How can an antibody grip a surface where long, positively charged side chains crowd around aromatic rings? Burying a charge costs it its water, so a binder must offer polar partners while still fitting the nonpolar surface. That is the problem posed by this site on the PAZ domain of rice argonaute PNH1 (Oryza sativa subsp. japonica). Nothing here is measured: all structures and effects on binding are computed.

Target sequence: PVIEFVAQILGKDVISRPLSDANRIKIKKALRGVKVEVTHRGNVRRKYRISGLTTQPTHELIFPIDDQMNMKSVVEYFKEMYGFTIQHPHLPCLQVGNQKKANYLPMEACKIVE

Starting antibody Fv: VH: QVQLVQSGAEVKKPGSSVKVSCKASGGSINDYIFSWVRQAPGQGLEWMGWISPYAEDTNYAQKFQGRVIITADESSNTAYMELNSLKSEDTAVYYCAKVKEDKIPKIAYHDLQVFDIWGQGTMVTVSS VL: DIVLTQTPLSLPVSLGDQASISCRSSQSVLKILNYYALHWYLQKPGQSPKLLIYKASKRFSGVPDRFSGSGSGTDFTLKISRVEAEDLGVYFCSQGDEGERVTFGAGTKLELK

Here is the predicted structure of the unmutated complex.
Amino acid sequence: PVIEFVAQILGKDVISRPLSDANRIKIKKALRGVKVEVTHRGNVRRKYRISGLTTQPTHELIFPIDDQMNMKSVVEYFKEMYGFTIQHPHLPCLQVGNQKKANYLPMEACKIVE
Amino acid sequence: QVQLVQSGAEVKKPGSSVKVSCKASGGSINDYIFSWVRQAPGQGLEWMGWISPYAEDTNYAQKFQGRVIITADESSNTAYMELNSLKSEDTAVYYCAKVKEDKIPKIAYHDLQVFDIWGQGTMVTVSS
Amino acid sequence: DIVLTQTPLSLPVSLGDQASISCRSSQSVLKILNYYALHWYLQKPGQSPKLLIYKASKRFSGVPDRFSGSGSGTDFTLKISRVEAEDLGVYFCSQGDEGERVTFGAGTKLELK
Repeated sequence: PVIEFVAQILGKDVISRPLSDANRIKIKKALRGVKVEVTHRGNVRRKYRISGLTTQPTHELIFPIDDQMNMKSVVEYFKEMYGFTIQHPHLPCLQVGNQKKANYLPMEACKIVE
Repeated sequence: QVQLVQSGAEVKKPGSSVKVSCKASGGSINDYIFSWVRQAPGQGLEWMGWISPYAEDTNYAQKFQGRVIITADESSNTAYMELNSLKSEDTAVYYCAKVKEDKIPKIAYHDLQVFDIWGQGTMVTVSS
Repeated sequence: DIVLTQTPLSLPVSLGDQASISCRSSQSVLKILNYYALHWYLQKPGQSPKLLIYKASKRFSGVPDRFSGSGSGTDFTLKISRVEAEDLGVYFCSQGDEGERVTFGAGTKLELK
């Protein structure tokens, strides 16, 4: 799990708090290019390659849900769509895919592969 | 805008294989997901599978699992579909198609299989 | 697999008529936020399919406003308010995301009487 990998690098007590810029950069470098699969969609194990980390914590990430610019947070979306309660909303999301078209995935929803 | 140009028509014997190419221009294949869809003469459309070249991820329809191999080559900006152990019922036009991307940052964590750009199609005829 | 049943299979019309095509799903179509993963294509003779409507009701770029899509759950409809000669061909509905198997309806041929 990505969360366990980050905890091994930074320490369990460090990941219970918002990350410093230095720790965020350290984790970004350690995770760049790493292949992950999602764990929040039952038997669907879609794979992605990590391209970065968000500068914002997960609870601050919002996105439009329609053409009228109504907004929903990543935390709300995961709870509503998948019944998935994010336990570390203070941690950044993974950015996956090409940087120009990156998608956000909570670290808690991803498992490192290969 | 992305354009997809496929390789030419092929005539094959039963039991052989075919590999159809789909060359992209106007964008990198690593930015998109591509599907292969076939259409037998006078019939409807049948989805075969998709590839995400950047993620190195594929998914195949159960009907074709074990017979189809979908690949991509970044250096030539080309996707390929190889179908093995050909039968007469595999006679069809084979299309590659680009999955439509959202203009707003991805919000659903699902890649809906909406095909906005299609190749011109490749006729594969399997006959004795 | 989700089966999409289109009716009618053949729809003879006169130019200027309103046309209506049904797509019924064997199971509820995937709903993401406010959108259903149900899409419509037109294939003209000798051509590749072309996207018309996606997410049940959104017109693709360049598609005239005489085309509209509606529906929810298992029942979806494509309407053409005034059929023009360029609208003739075979209409397909489709459904699915990358984790669910993509399926197409059998098609509806829109043709002149």

Numbering is sequential along each chain, not by an antibody scheme. Antibody residues are marked heavy-chain or light-chain, and the starting design is the first lead.

What happens with heavy-chain Tyr54 to Ser and Ala55 to Gln? In CDR-H2, the tyrosine rests against target Arg49 and Gly97, and the alanine against target Tyr48.

Prediction: The mutant scores level with the current lead, which stays. The serine has no steady contact, while the glutamine still meets Tyr48 and adds a hydrogen bond to the Arg49 backbone. A loss and a gain may cancel.

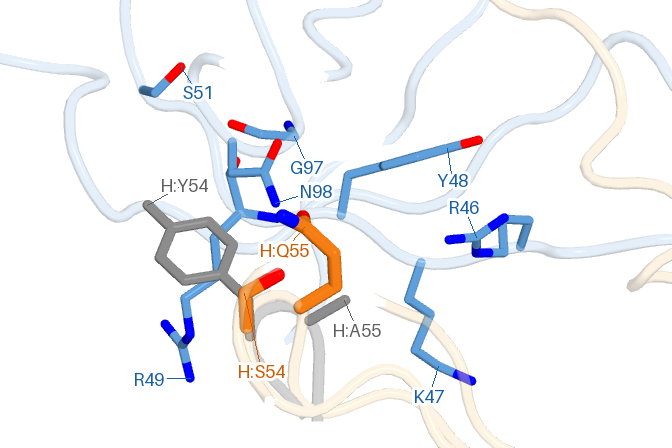
Heavy-chain Tyr54 to Ser and Ala55 to Gln, with old side chains gray, new ones orange, and target residues, including Tyr48, Arg49 and Gly97, blue. These views use one predicted model apiece and draw its polar contacts as dashes; the description keeps to bonds found in a majority of the models.

What about heavy-chain His110 to Asp? This CDR-H3 histidine touches and hydrogen-bonds to target Arg41 and Tyr82.

Prediction: Computed affinity is about the same, and the edit is not kept. The aspartate holds no partner, and heavy-chain Tyr109 loses some contacts. New backbone hydrogen bonds from heavy-chain Lys106 and Ala108 to target Tyr104 may compensate.

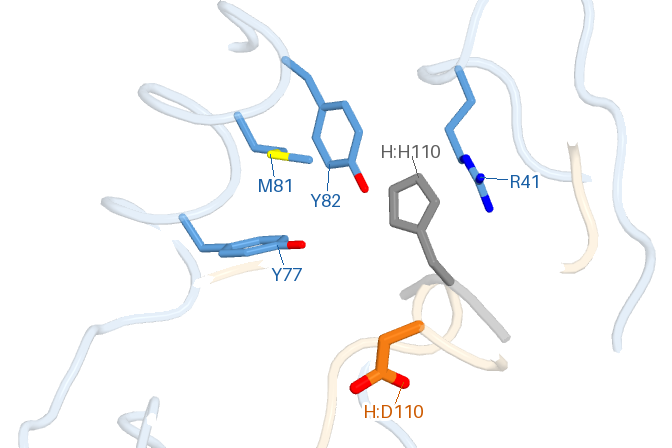
Heavy-chain His110 to Asp, beside target Arg41 and Tyr82.

How does heavy-chain Asp111 to Lys fare alongside light-chain Ile32 to Thr? The CDR-H3 aspartate forms a salt bridge with target Arg46, and the CDR-L1 isoleucine grazes target Tyr77 and Met81.

Prediction: The pair brings a large predicted loss and is dropped. The mutant cannot be placed reliably on the target. A lysine facing Arg46 would plausibly be repelled, though the two edits are not separated.

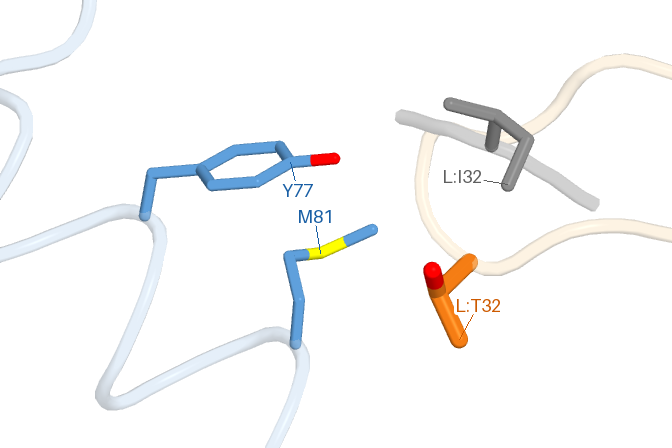
Light-chain Ile32 to Thr, near target Tyr77 and Met81.

What does heavy-chain Tyr54 to His do to the ring that lies against target Arg49 and Gly97?

Prediction: It is computed to be neutral, so tyrosine stays. The smaller ring only brushes those residues, and heavy-chain Asp31 loses its hydrogen bond to target Asn98. Close packing here seems to contribute little.

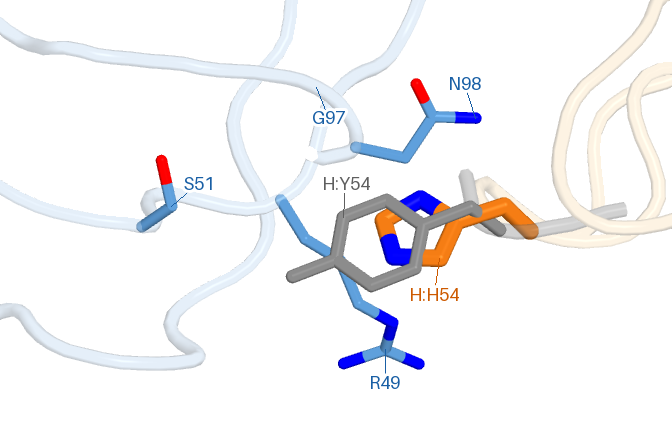
Heavy-chain Tyr54 to His, with target Arg49, Gly97 and Asn98.

What follows from heavy-chain Ile33 to Glu, in CDR-H1, where the isoleucine only just reaches target Arg46?

Prediction: Modelled affinity hardly moves, and the current lead stands. The glutamate forms a salt bridge with Arg46, while CDR-H3 contacts shift around target Tyr104. Heavy-chain Asp57 and Asp111 already pair with this arginine, so an acid at this spot may only repay the cost of shedding its water.

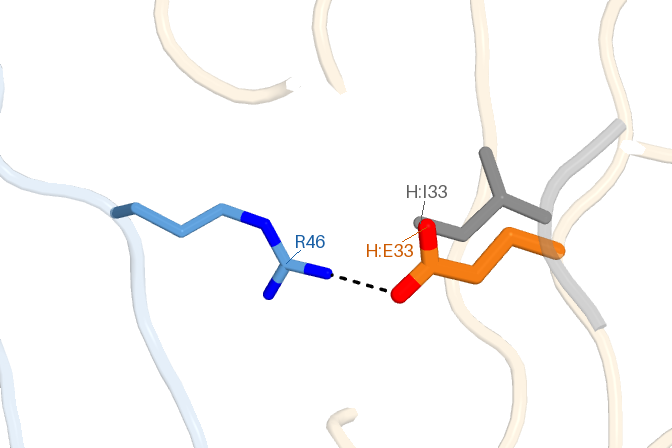
Heavy-chain Ile33 to Glu, next to target Arg46.

And heavy-chain Ser52 to Arg? This small CDR-H2 residue also has only glancing contact with target Arg46.

Prediction: The mutant scores far below the current lead and is discarded. No trustworthy bound arrangement emerges, so there are no contacts to read. A bulky cation beside Arg46 probably causes crowding, repulsion or both.

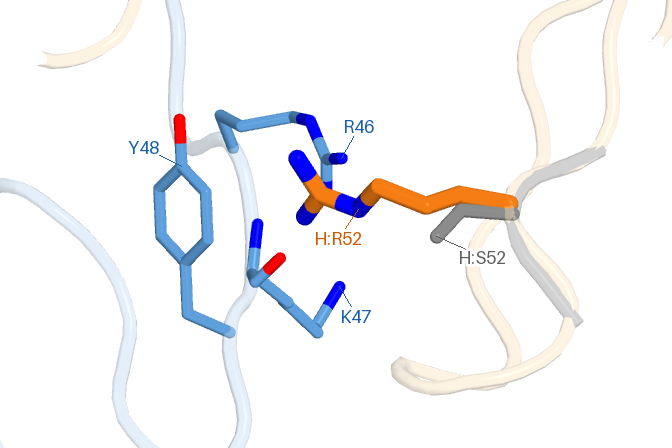
Heavy-chain Ser52 to Arg, overlaid on the earlier design's pose, with target Arg46, Lys47 and Tyr48.

What comes of heavy-chain Asp31 to Tyr? The CDR-H1 aspartate hydrogen-bonds to target Asn98.

Prediction: There is no clear predicted gain or loss, and aspartate remains. The ring lies against target Asn98 and Lys100, apparently trading a hydrogen bond for packing of similar worth.

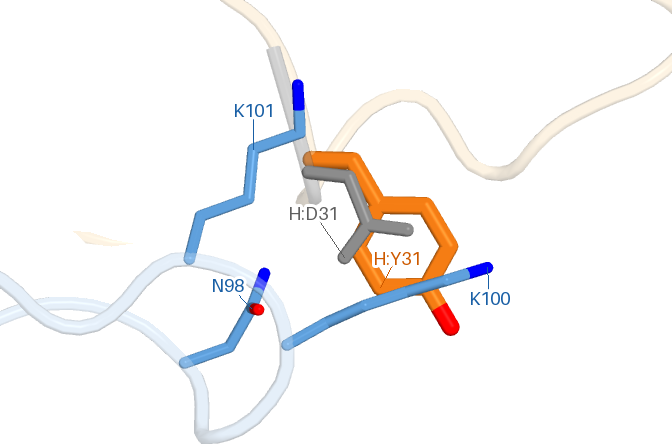
Heavy-chain Asp31 to Tyr, near target Asn98 and Lys100.

How do light-chain Gly99 to Gln and Glu100 to Asp behave together? In CDR-L3, the glycine skims target Arg41 and Val44, and the glutamate has no lasting partner.

Prediction: Predicted affinity is higher, and this mutant becomes the current lead. The aspartate forms salt bridges with both target Arg41 and Arg46, while the glutamine lightly touches Val44. Elsewhere, light-chain Tyr35 meets target Asp66, and heavy-chain Tyr109 leaves target Phe78 and gains a hydrogen bond from its backbone to target Tyr48. The shorter acid may position its charge better between the arginines, but neither edit can be credited alone.

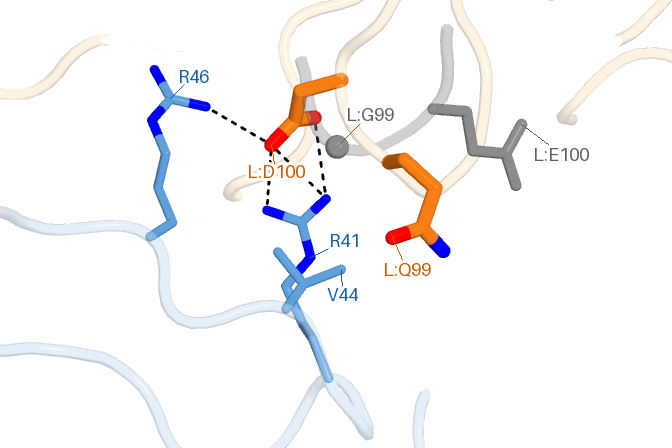
Light-chain Gly99 to Gln and Glu100 to Asp, with target Arg41, Val44 and Arg46.

What is the effect of heavy-chain Tyr109 to Asp? This CDR-H3 tyrosine now sits against target Tyr48 and Asn103, its backbone hydrogen-bonded to target Arg41 and Tyr48.

Prediction: The edit is computed to be favorable and is carried forward. The aspartate makes a salt bridge with Arg41 and hydrogen bonds to target His40, Tyr77 and Tyr82, keeping the backbone bond to Tyr48. Though lined with rings, this pocket offers hydrogen-bond donors and a positive charge, which likely suit a compact carboxylate better than another ring.

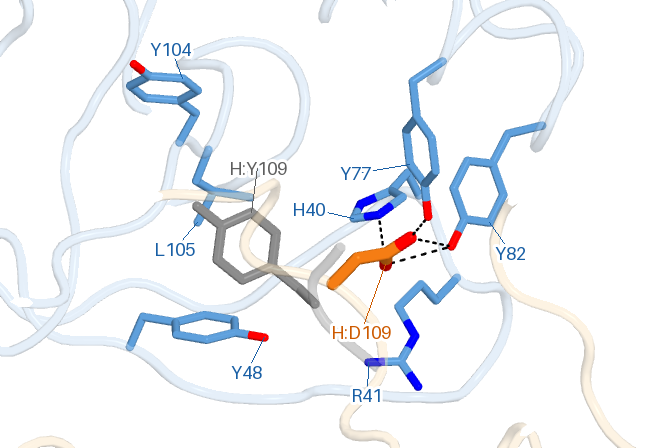
Heavy-chain Tyr109 to Asp, among target His40, Arg41, Tyr48, Tyr77 and Tyr82.

Where does heavy-chain Asp57 to Ser lead? The CDR-H2 aspartate pairs with target Arg46, touches target Lys47 and hydrogen-bonds to that lysine's backbone.

Prediction: Predicted affinity is much lower, so aspartate is retained. The serine makes only faint contact with target Arg45 and Arg46, and backbone hydrogen bonds from heavy-chain Tyr54 and Asp109 also vanish. The acid probably anchors its loop in a way that a short, neutral side chain cannot.

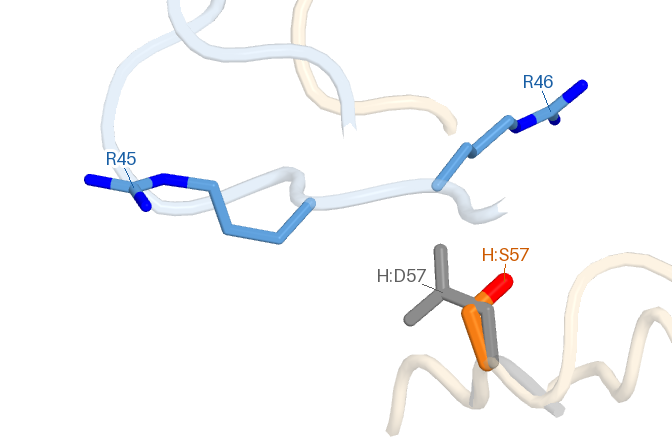
Heavy-chain Asp57 to Ser, with the old binder overlaid on the new pose, near target Arg45 and Arg46.

What if heavy-chain Lys106 to Arg is combined with light-chain Tyr35 to Phe? The CDR-H3 lysine bonds through its backbone to target Asn103 and Tyr104, and the CDR-L1 tyrosine leans on target Asp66.

Prediction: The mutant scores about even with the current lead, and neither edit is adopted. The arginine keeps the bond to Tyr104 but not to Asn103, and the phenylalanine touches target Ile65 and Asp66. These conservative swaps seem to preserve what matters.

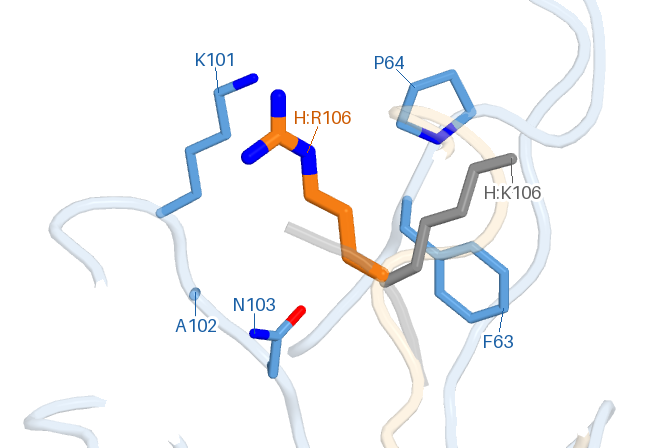
Heavy-chain Lys106 to Arg, with target Phe63, Pro64 and Asn103.

How does the design respond to heavy-chain Glu56 to Gln with Asp111 to Tyr? The CDR-H2 glutamate forms salt bridges with target Lys35 and Arg49, and the aspartate with target Arg46.

Prediction: The pair is computed to be unfavorable and is set aside. The glutamine hydrogen-bonds to Arg49 and the tyrosine rests on Arg46, but the salt bridges are gone. Lost charge pairing is the likely cause, with each edit's share unknown.

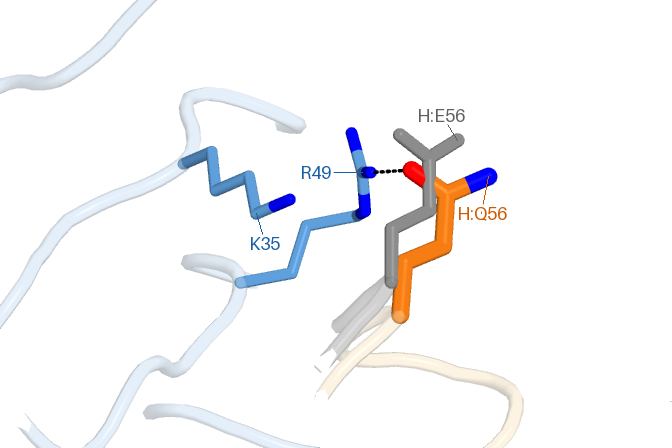
Heavy-chain Glu56 to Gln, beside target Lys35 and Arg49.

What about heavy-chain Tyr54 to Trp with Asp109 to Glu? The tyrosine covers target Arg49 and Gly97, while the aspartate engages target His40, Arg41, Tyr48, Tyr77 and Tyr82.

Prediction: The result is a predicted loss, leaving the current lead in place. The tryptophan reproduces the tyrosine's contacts. The glutamate still bonds to the target tyrosines but loses His40 and the Arg41 salt bridge. Its extra methylene may misplace the charge, although a cost from the larger ring cannot be excluded.

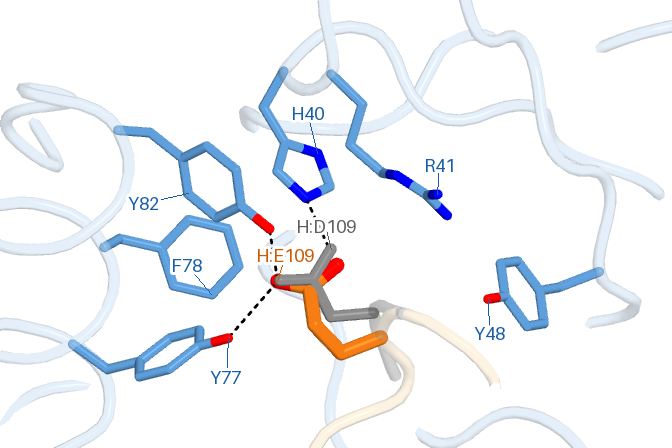
Heavy-chain Asp109 to Glu, among target His40, Arg41, Tyr77 and Tyr82.

What does light-chain Tyr35 to Phe do alone, where the tyrosine contacts target Asp66?

Prediction: Computed affinity is essentially unchanged, and tyrosine stays. The phenylalanine again meets target Ile65 and Asp66, suggesting that the hydroxyl is dispensable.

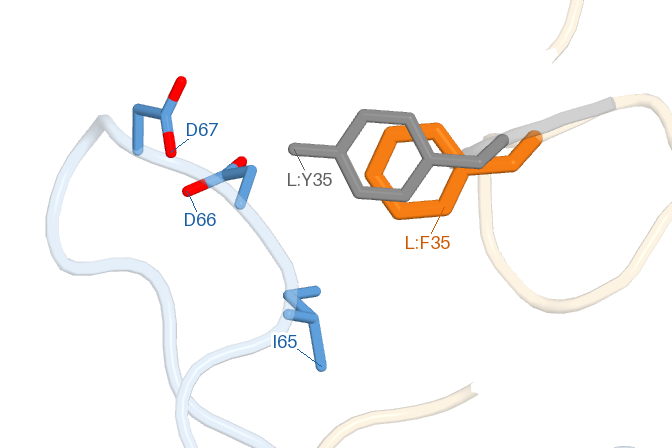
Light-chain Tyr35 to Phe, near target Ile65, Asp66 and Asp67.

The best design overall carries heavy-chain Tyr109 to Asp with light-chain Gly99 to Gln and Glu100 to Asp. It scores far above the start, and its interface is predicted with confidence.

Final sequence: VH: QVQLVQSGAEVKKPGSSVKVSCKASGGSINDYIFSWVRQAPGQGLEWMGWISPYAEDTNYAQKFQGRVIITADESSNTAYMELNSLKSEDTAVYYCAKVKEDKIPKIADHDLQVFDIWGQGTMVTVSS VL: DIVLTQTPLSLPVSLGDQASISCRSSQSVLKILNYYALHWYLQKPGQSPKLLIYKASKRFSGVPDRFSGSGSGTDFTLKISRVEAEDLGVYFCSQGDEQDRVTFGAGTKLELK

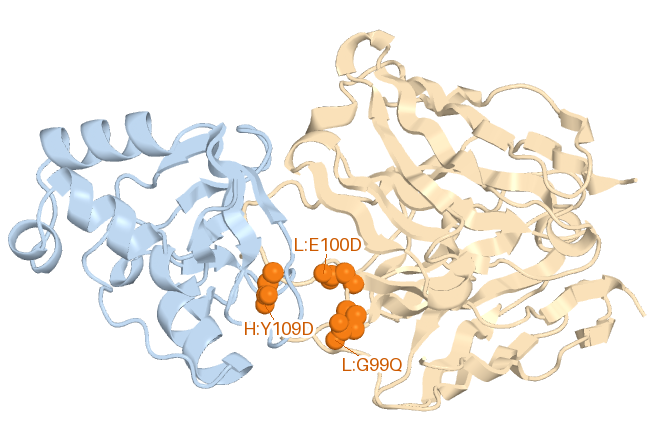
The whole final complex, with the target pale blue, the antibody pale orange, and side chains that differ from the start as orange spheres.

The predictions favor precisely placed acids facing target Arg41 and Arg46. They favor aspartate at heavy-chain 57, against Arg46 and the target Lys47 backbone, and at heavy-chain 109, in the polar pocket beside Arg41. Paired edits lend less direct support to aspartate at light-chain 100, with glutamine at 99, and to acids at heavy-chain 56 and 111. Around these charges, heavy-chain Trp50 and Ile107 and light-chain Leu33 supply nonpolar packing in the modelled complex, though no mutant tests them. Heavy-chain 31, 54, 106 and 110 and light-chain 35 tolerate some change.

The predictions argue against putting positive side chains near target Arg46, against neutralizing the acids that pair with it and, tentatively, against lengthening the acid at heavy-chain 109. More negative charge is not enough in itself: the added salt bridge at heavy-chain 33 brings no predicted gain.